The target is a TolA-like protein from Enterobacterales.

Target sequence: MVKKTLMLAGFALAIMASTPSYAADEPKATAAGSCDSGSLNDRSERGEQVRAIEAAINARITEPQRWKGKQCRIQLKFARDGMLVQASTSDGDKAYCEALVFAAAKAKFPAFTHPEIFHACKNTRLDMRG

Starting nanobody, numbered sequentially rather than by an antibody scheme: QVQLQESGGGLVQAGGSLRLSCAASGSISGADVLGWYRQAPGKLRELVAAILINGVTVYADSVKGRFTISRDNAKNTVYLQMNSLKAEDTAVYYCNAFYDTGTRITDYWGQGTQVTVSS

Here is the predicted structure of the unmutated complex.
Amino acid sequence: MVKKTLMLAGFALAIMASTPSYAADEPKATAAGSCDSGSLNDRSERGEQVRAIEAAINARITEPQRWKGKQCRIQLKFARDGMLVQASTSDGDKAYCEALVFAAAKAKFPAFTHPEIFHACKNTRLDMRG
Amino acid sequence: QVQLQESGGGLVQAGGSLRLSCAASGSISGADVLGWYRQAPGKLRELVAAILINGVTVYADSVKGRFTISRDNAKNTVYLQMNSLKAEDTAVYYCNAFYDTGTRITDYWGQGTQVTVSS
Repeated sequence: MVKKTLMLAGFALAIMASTPSYAADEPKATAAGSCDSGSLNDRSERGEQVRAIEAAINARITEPQRWKGKQCRIQLKFARDGMLVQASTSDGDKAYCEALVFAAAKAKFPAFTHPEIFHACKNTRLDMRG
Repeated sequence: QVQLQESGGGLVQAGGSLRLSCAASGSISGADVLGWYRQAPGKLRELVAAILINGVTVYADSVKGRFTISRDNAKNTVYLQMNSLKAEDTAVYYCNAFYDTGTRITDYWGQGTQVTVSS
């Protein structure tokens, strides 16, 4: 299974490439905690980011009453400017999960202004409920 | 204003392949999301595949690994390559172009093209 990782560290402007064993080891994120549904009530900047991500998705859900009582776990990956890089689902109502991937594709997500928040939230996991 | 026209639908045997095209009357290079949707009789329209302006693609789980969305901005055309077709893929397929300027959201829809997969 290959995810397309984007930026390579490769060859000079030239590169970027391609030889994919280029993962540089980055330190694990240094921000306290991670961005997931457990942060939704957190007053920190991380909590603000998670709430903004959830709100951006919900703003693109059509007919929200249809999903009342449904649940879906969604995983999102972001670039530093807030562009969605990946969306996937791992548990929940199949129709609702597909609606959420759709909403995420159309959503405008906030950019990450602090490196610590980007490291914590570049991979965000949400337990969405209708 | 953009007009979208789908083509390439038809009758195909299960296991076969089909390529849908969606020609736009104007530039699609600025579309925030281009997508293919489908609707089977008695069902709601559902997402099949989308390609974002940054090139990221998303797919419904039911089509992952079988369908590929792509765009050719020079030809103002978006494509859906459909392989390993199943009877459950039978539907009218619609092209969609989604624009979001921050203050205005605009959707353009094609008229649809029928895909029928025989068993």

Every structure and every change in binding described here is a prediction, not a measurement.

Does the pair of CDR2 edits L52→R and V56→T raise, lower or preserve binding relative to the parent, the best design so far? It lowers predicted binding. L52 rests against the target's helical A105, whereas arginine hydrogen-bonds to the backbone of target A107. Position 56 moves from target V85 to M83. The whole binder shifts, so its F98 gains target R60 while its V58 loses target V101. Polar side chains may suit this greasy patch poorly, though neither edit is tested alone.

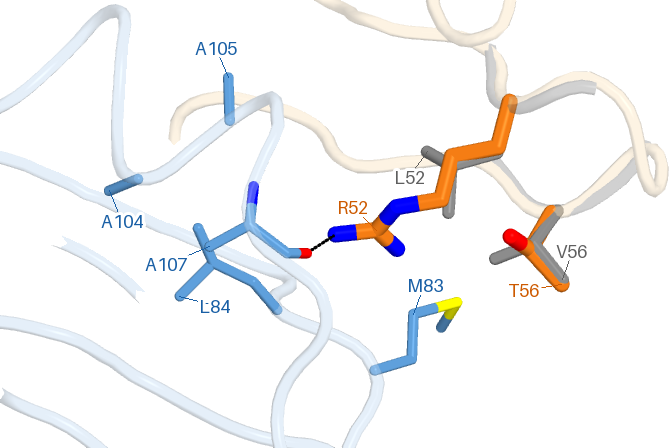
L52→R and V56→T near target M83, A105 and A107, with the old binder laid onto the new pose, old side chains gray, new ones orange and target residues blue. In every panel, a dashed line is a polar contact in that particular model; the description keeps to bonds found in a majority of the models.

Does the variant with F98→Y and I105→P, both in CDR3, gain or lose affinity? It is predicted to lose affinity. In the parent, F98 lies against target K106 and I105 grazes target R60. The variant has no reliable docking position. Proline might distort the loop, but its effect cannot be separated from the tyrosine's.

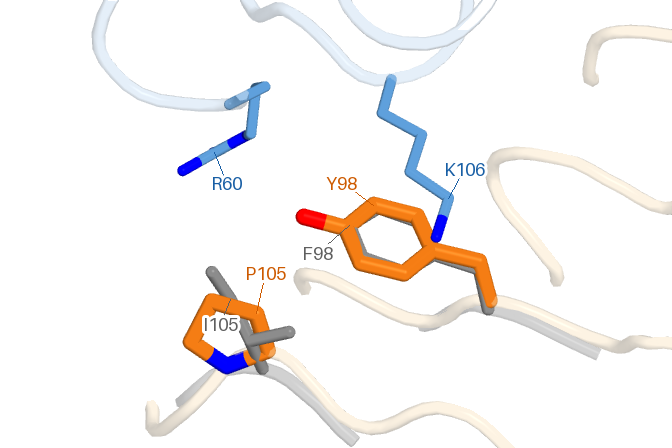
F98→Y and I105→P with target R60 and K106.

True or false: the variant with V56→Y and V58→I in CDR2 binds about as well as the parent? False; it is predicted to bind far better. Tyrosine keeps valine's contact with V85 on the target's strand, extends to Q86 and hydrogen-bonds to the backbone of A87. Isoleucine keeps V101 on the target's helix and adds A105. The larger side chains probably cover this mostly nonpolar surface more fully. The pair shares the credit, and this variant becomes the parent.

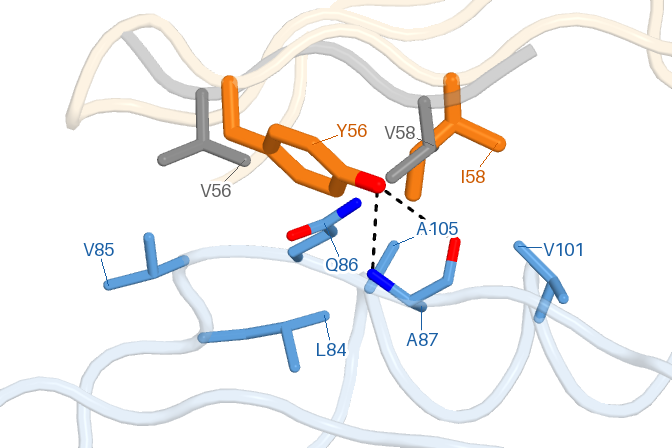
V56→Y and V58→I with target V85, Q86, A87, V101 and A105.

Are N54→M in CDR2 and F98→Q in CDR3 a help, a hindrance or neither? A large hindrance, by prediction. N54 sits against target M83 and hydrogen-bonds to the backbone of L84, a bond methionine's side chain is ill equipped to make. Glutamine removes the ring that lies along target K106. Either loss could explain why the variant finds no convincing pose.

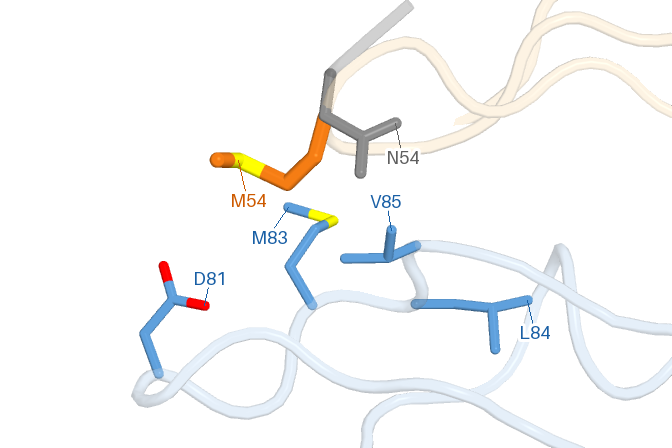
N54→M, laid onto the earlier pose, with target M83, L84 and V85.

Suppose you need a binder at least as good as the parent. Does the variant with I53→M and Y56→H clear that bar? No, it is predicted to fall far short. Both edits lie in CDR2, where I53 touches target M83 and Y56 spans V85 to A87. The new placement is uncertain. Histidine is shorter and more polar than tyrosine, and methionine more flexible than isoleucine, so either might loosen the fit.

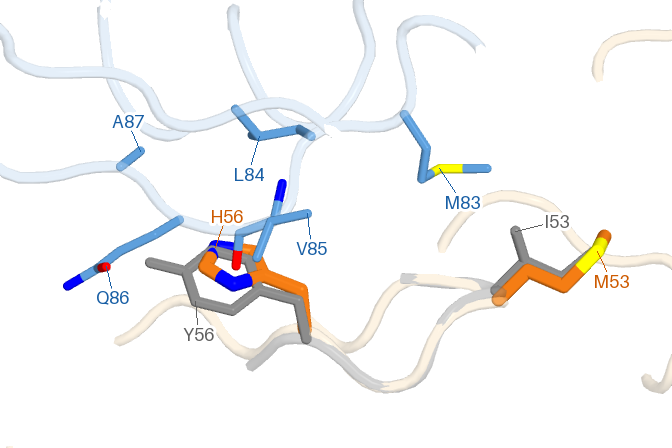
Y56→H and I53→M, laid onto the earlier pose, with target M83, V85, Q86 and A87.

Is the variant with L52→V and D100→M likely to gain or lose affinity? It is expected to lose a great deal. In this parent, L52 nestles against target L84 and A105. D100, in CDR3, forms a salt bridge with target R60 and meets K108 through both close contact and a backbone hydrogen bond. Valine shortens the reach and methionine removes the charge, and no dependable complex emerges.

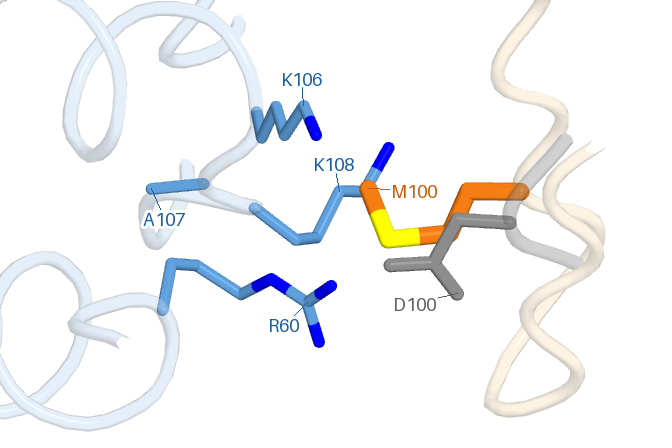
D100→M with target R60, K106 and K108.

Does Y56→W alone raise, lower or preserve binding? It sharply lowers predicted binding. Tyrosine fits along target V85 and Q86 and bonds to the A87 backbone, while the tryptophan variant cannot be placed with confidence. The wider ring, which lacks the hydroxyl, may be too bulky beside this strand.

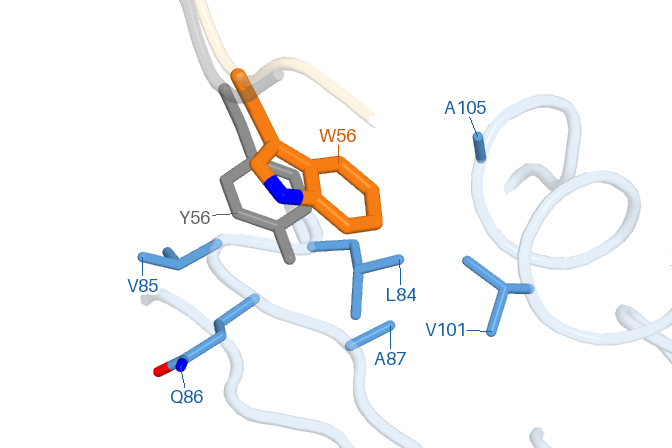
Y56→W with target V85, Q86 and A87.

Does the L52→Q variant gain or lose affinity? It loses heavily in the prediction. Glutamine replaces leucine's nonpolar contacts with target L84 and A105 by a hydrogen bond to the A105 backbone. The binder's framework D61 also leaves the like-charged target E98. Neither apparent benefit compensates, which suggests that hydrophobic contact matters more at position 52.

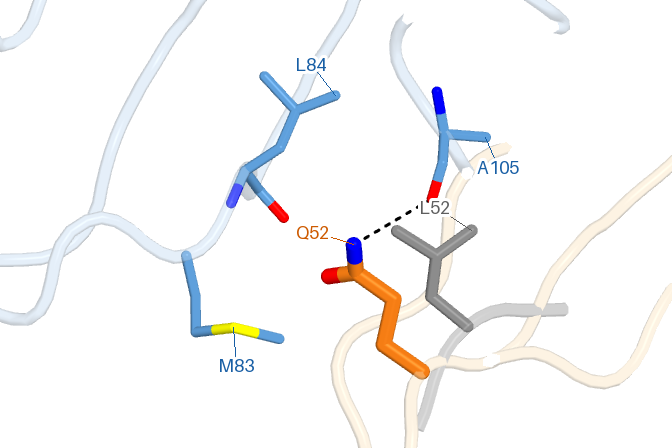
L52→Q with target M83, L84 and A105.

True or false: the L52→F variant and the parent bind about equally? False; the variant is modelled as binding far worse. Phenylalanine is hydrophobic like leucine, yet it yields no trustworthy pose. The space beside target L84 and A105 seems to demand the right shape too, and a rigid ring may not fit.

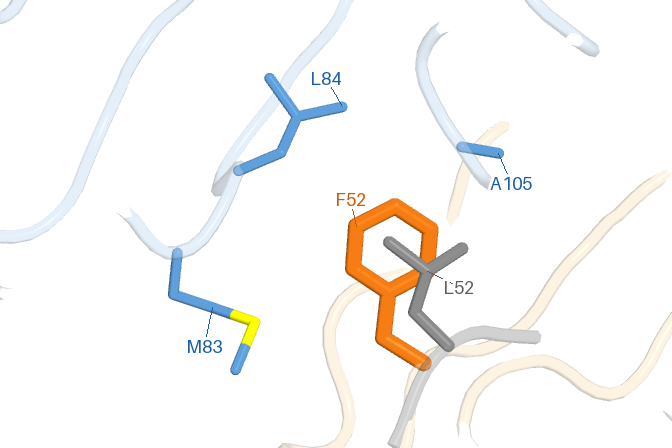
L52→F with target M83, L84 and A105.

What is your verdict on G102→P in CDR3: help, hindrance or neither? A major predicted hindrance. The glycine only brushes target K108, and proline makes no lasting contact with the target. So small a lost contact does not explain the result. Proline may forbid a loop shape that glycine allows.

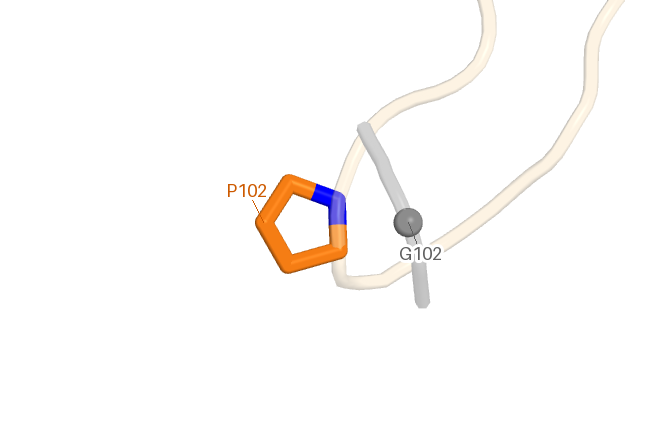
G102→P, with no target residue near enough to be drawn.

Does the D100→L variant at least match the parent? No, its predicted binding is far weaker. Leucine still leans on target K108, but the salt bridge to R60 and the backbone hydrogen bond to K108 disappear. The binder's I105 settles against R60 without making up the loss. A purely nonpolar side chain seems ill suited to these basic neighbours.

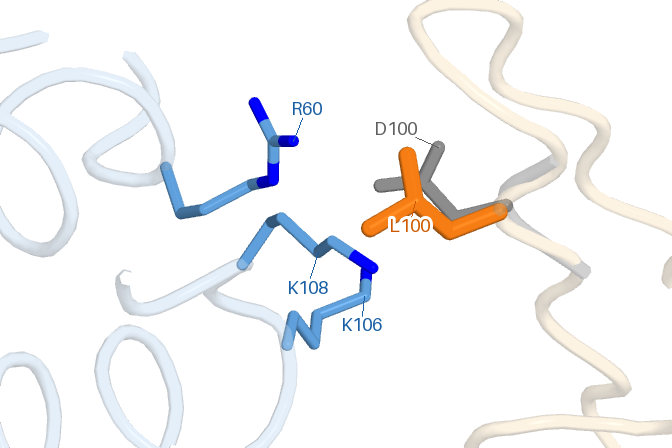
D100→L with target R60, K106 and K108.

Would you expect the variant with N54→M and I58→A to gain or lose affinity? The prediction is a steep loss. Methionine again removes the amide next to the target's L84 backbone, and alanine is probably too short to cover target V101 and A105 as isoleucine does. The docking is unresolved, and the blame cannot be divided.

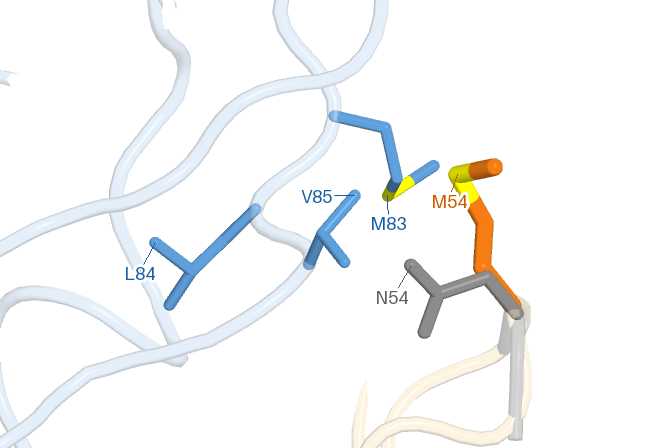
N54→M, laid onto the earlier pose, with target M83, L84 and V85.

Do N54→F and F98→W together raise, lower or preserve binding? They greatly lower predicted binding. Phenylalanine gives up asparagine's hydrogen bonding beside target M83 and L84, while tryptophan enlarges the ring against target K106. Crowding at either site is plausible, but the model offers no firm arrangement to inspect.

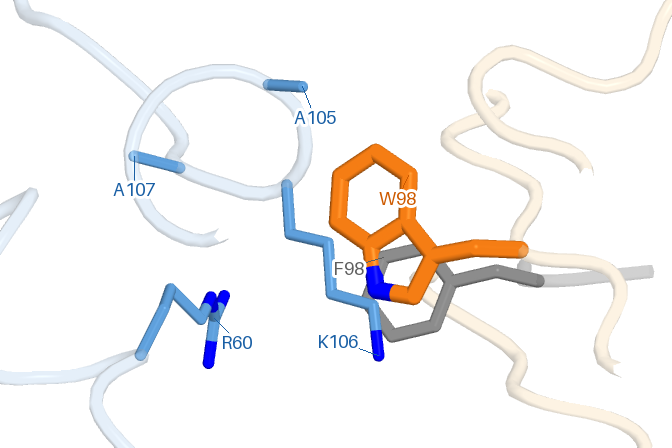
F98→W with target R60, A105, K106 and A107.

Does the variant with Y56→S and F98→Y gain or lose affinity? Its computed affinity falls a long way. Serine touches target V85 and hydrogen-bonds to its backbone, but gives up Q86 and A87. Y98 stays against target K106 and adds a hydrogen bond to R60. Elsewhere, the binder's D61 parts from target E98, losing both a backbone hydrogen bond and a like-charge encounter. The shrunken side chain at 56 is a plausible cause, though it is not isolated.

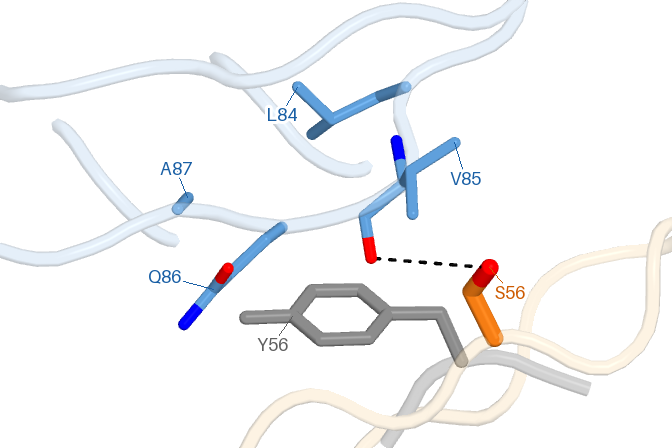
Y56→S with target V85, Q86 and A87.

True or false: N54→D with Y56→S leaves binding about where it is? False; predicted binding is much worse. Aspartate keeps asparagine's shape but is charged and cannot donate a side-chain hydrogen bond, which may matter beside the target's L84 backbone. Serine again offers little to cover target V85. No credible pose shows which matters more.

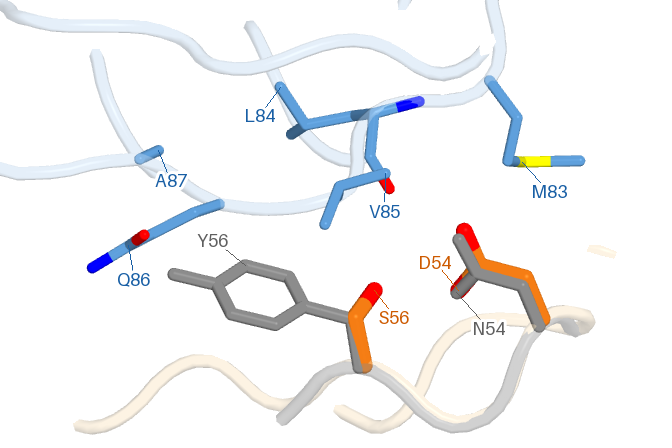
Y56→S and N54→D, laid onto the earlier pose, with target M83, L84, V85 and A87.

Do I53→V and F98→E help, hinder or do neither? They are predicted to hinder severely. Valine trims the side chain touching target M83. Glutamate could in principle pair with target K106 or R60, but it sacrifices the ring lying along the lysine's carbon chain. The variant does not dock convincingly, so there is no evidence that such a pairing forms.

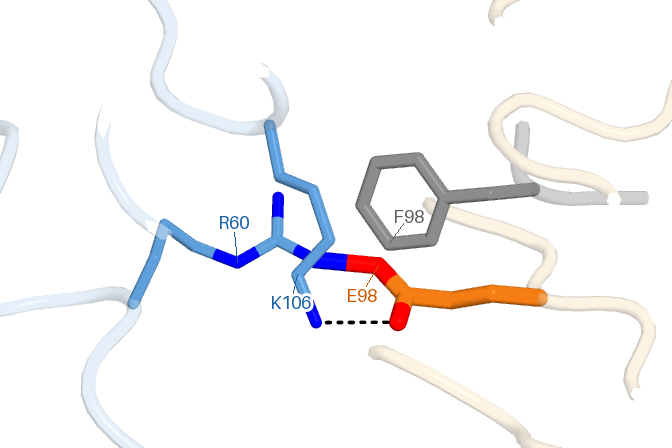
F98→E with target R60 and K106.

You again need something at least as good as the parent. Does the variant with Y56→I and D100→N qualify? Yes, and it is predicted to surpass it. Isoleucine retains only target V85 from tyrosine's contacts. Asparagine gives up target R60 and K108 and hydrogen-bonds to the K106 backbone. The shorter list of contacts does not explain the gain, and neither edit is isolated. The salt bridge is evidently dispensable in this combination, perhaps because asparagine, unlike leucine, supplies another polar link. This variant becomes the parent.

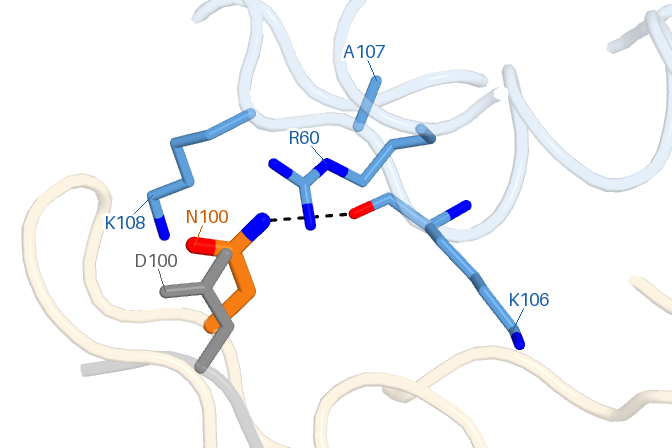
D100→N with target R60, K106, A107 and K108.

Is the variant with F98→Y alone likely to gain or lose affinity? It is expected to gain. The ring still lies against target K106, and the residue now hydrogen-bonds to that lysine's backbone too, probably through its new hydroxyl. The earlier losses involving this edit may therefore reflect its partners, I105→P and Y56→S, or the different parents. The edit is kept.

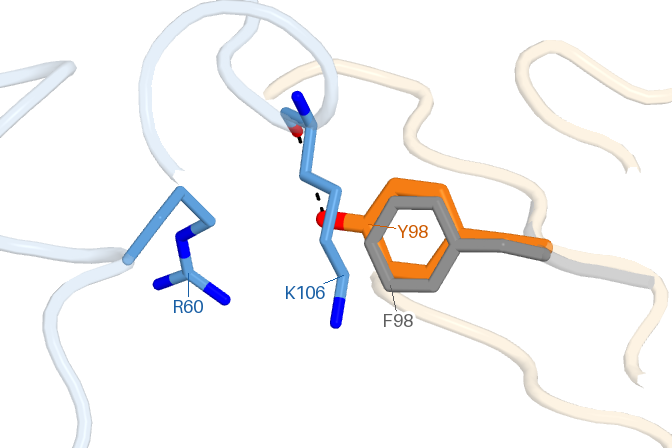
F98→Y with target R60 and K106.

The best design overall carries V56→I, V58→I, F98→Y and D100→N. Its modelled interface is confident, and it is predicted to bind far better than the starting nanobody.

Final sequence: QVQLQESGGGLVQAGGSLRLSCAASGSISGADVLGWYRQAPGKLRELVAAILINGITIYADSVKGRFTISRDNAKNTVYLQMNSLKAEDTAVYYCNAYYNTGTRITDYWGQGTQVTVSS

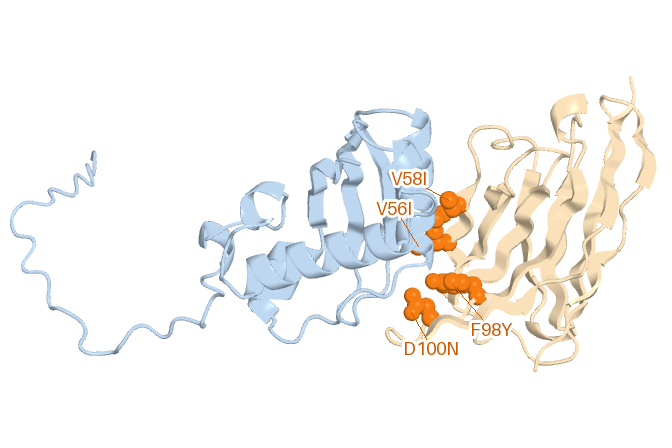
The final complex, with the target pale blue, the binder pale orange and side chains that differ from the start as orange spheres.

The predictions favor a binder that covers the target's nonpolar helix face and neighbouring strand with closely fitting side chains. Leucine at 52 meets target A105, isoleucine at 58 covers V101, F102 and A105, and framework L47 adds contact with F102. Position 56 does well with isoleucine or tyrosine against target V85. N54 holds the target's L84 backbone, and every variant replacing it fares poorly, although each carries another edit.

Around target K106, the predictions favor nonpolar contact combined with uncharged hydrogen bonding. The binder's V33 and Y98 lie against the lysine, framework Y37 hydrogen-bonds to it, and Y98 and N100 bond to its backbone, while I105 rests on target R60.

On the binder, the clearest things to avoid are glutamine or phenylalanine at 52, tryptophan at 56, leucine at 100 and proline at 102, each a large predicted loss on its own. Small or polar residues at 56, alanine at 58 and glutamine, glutamate or tryptophan at 98 also look unfavorable, though only on the evidence of paired edits.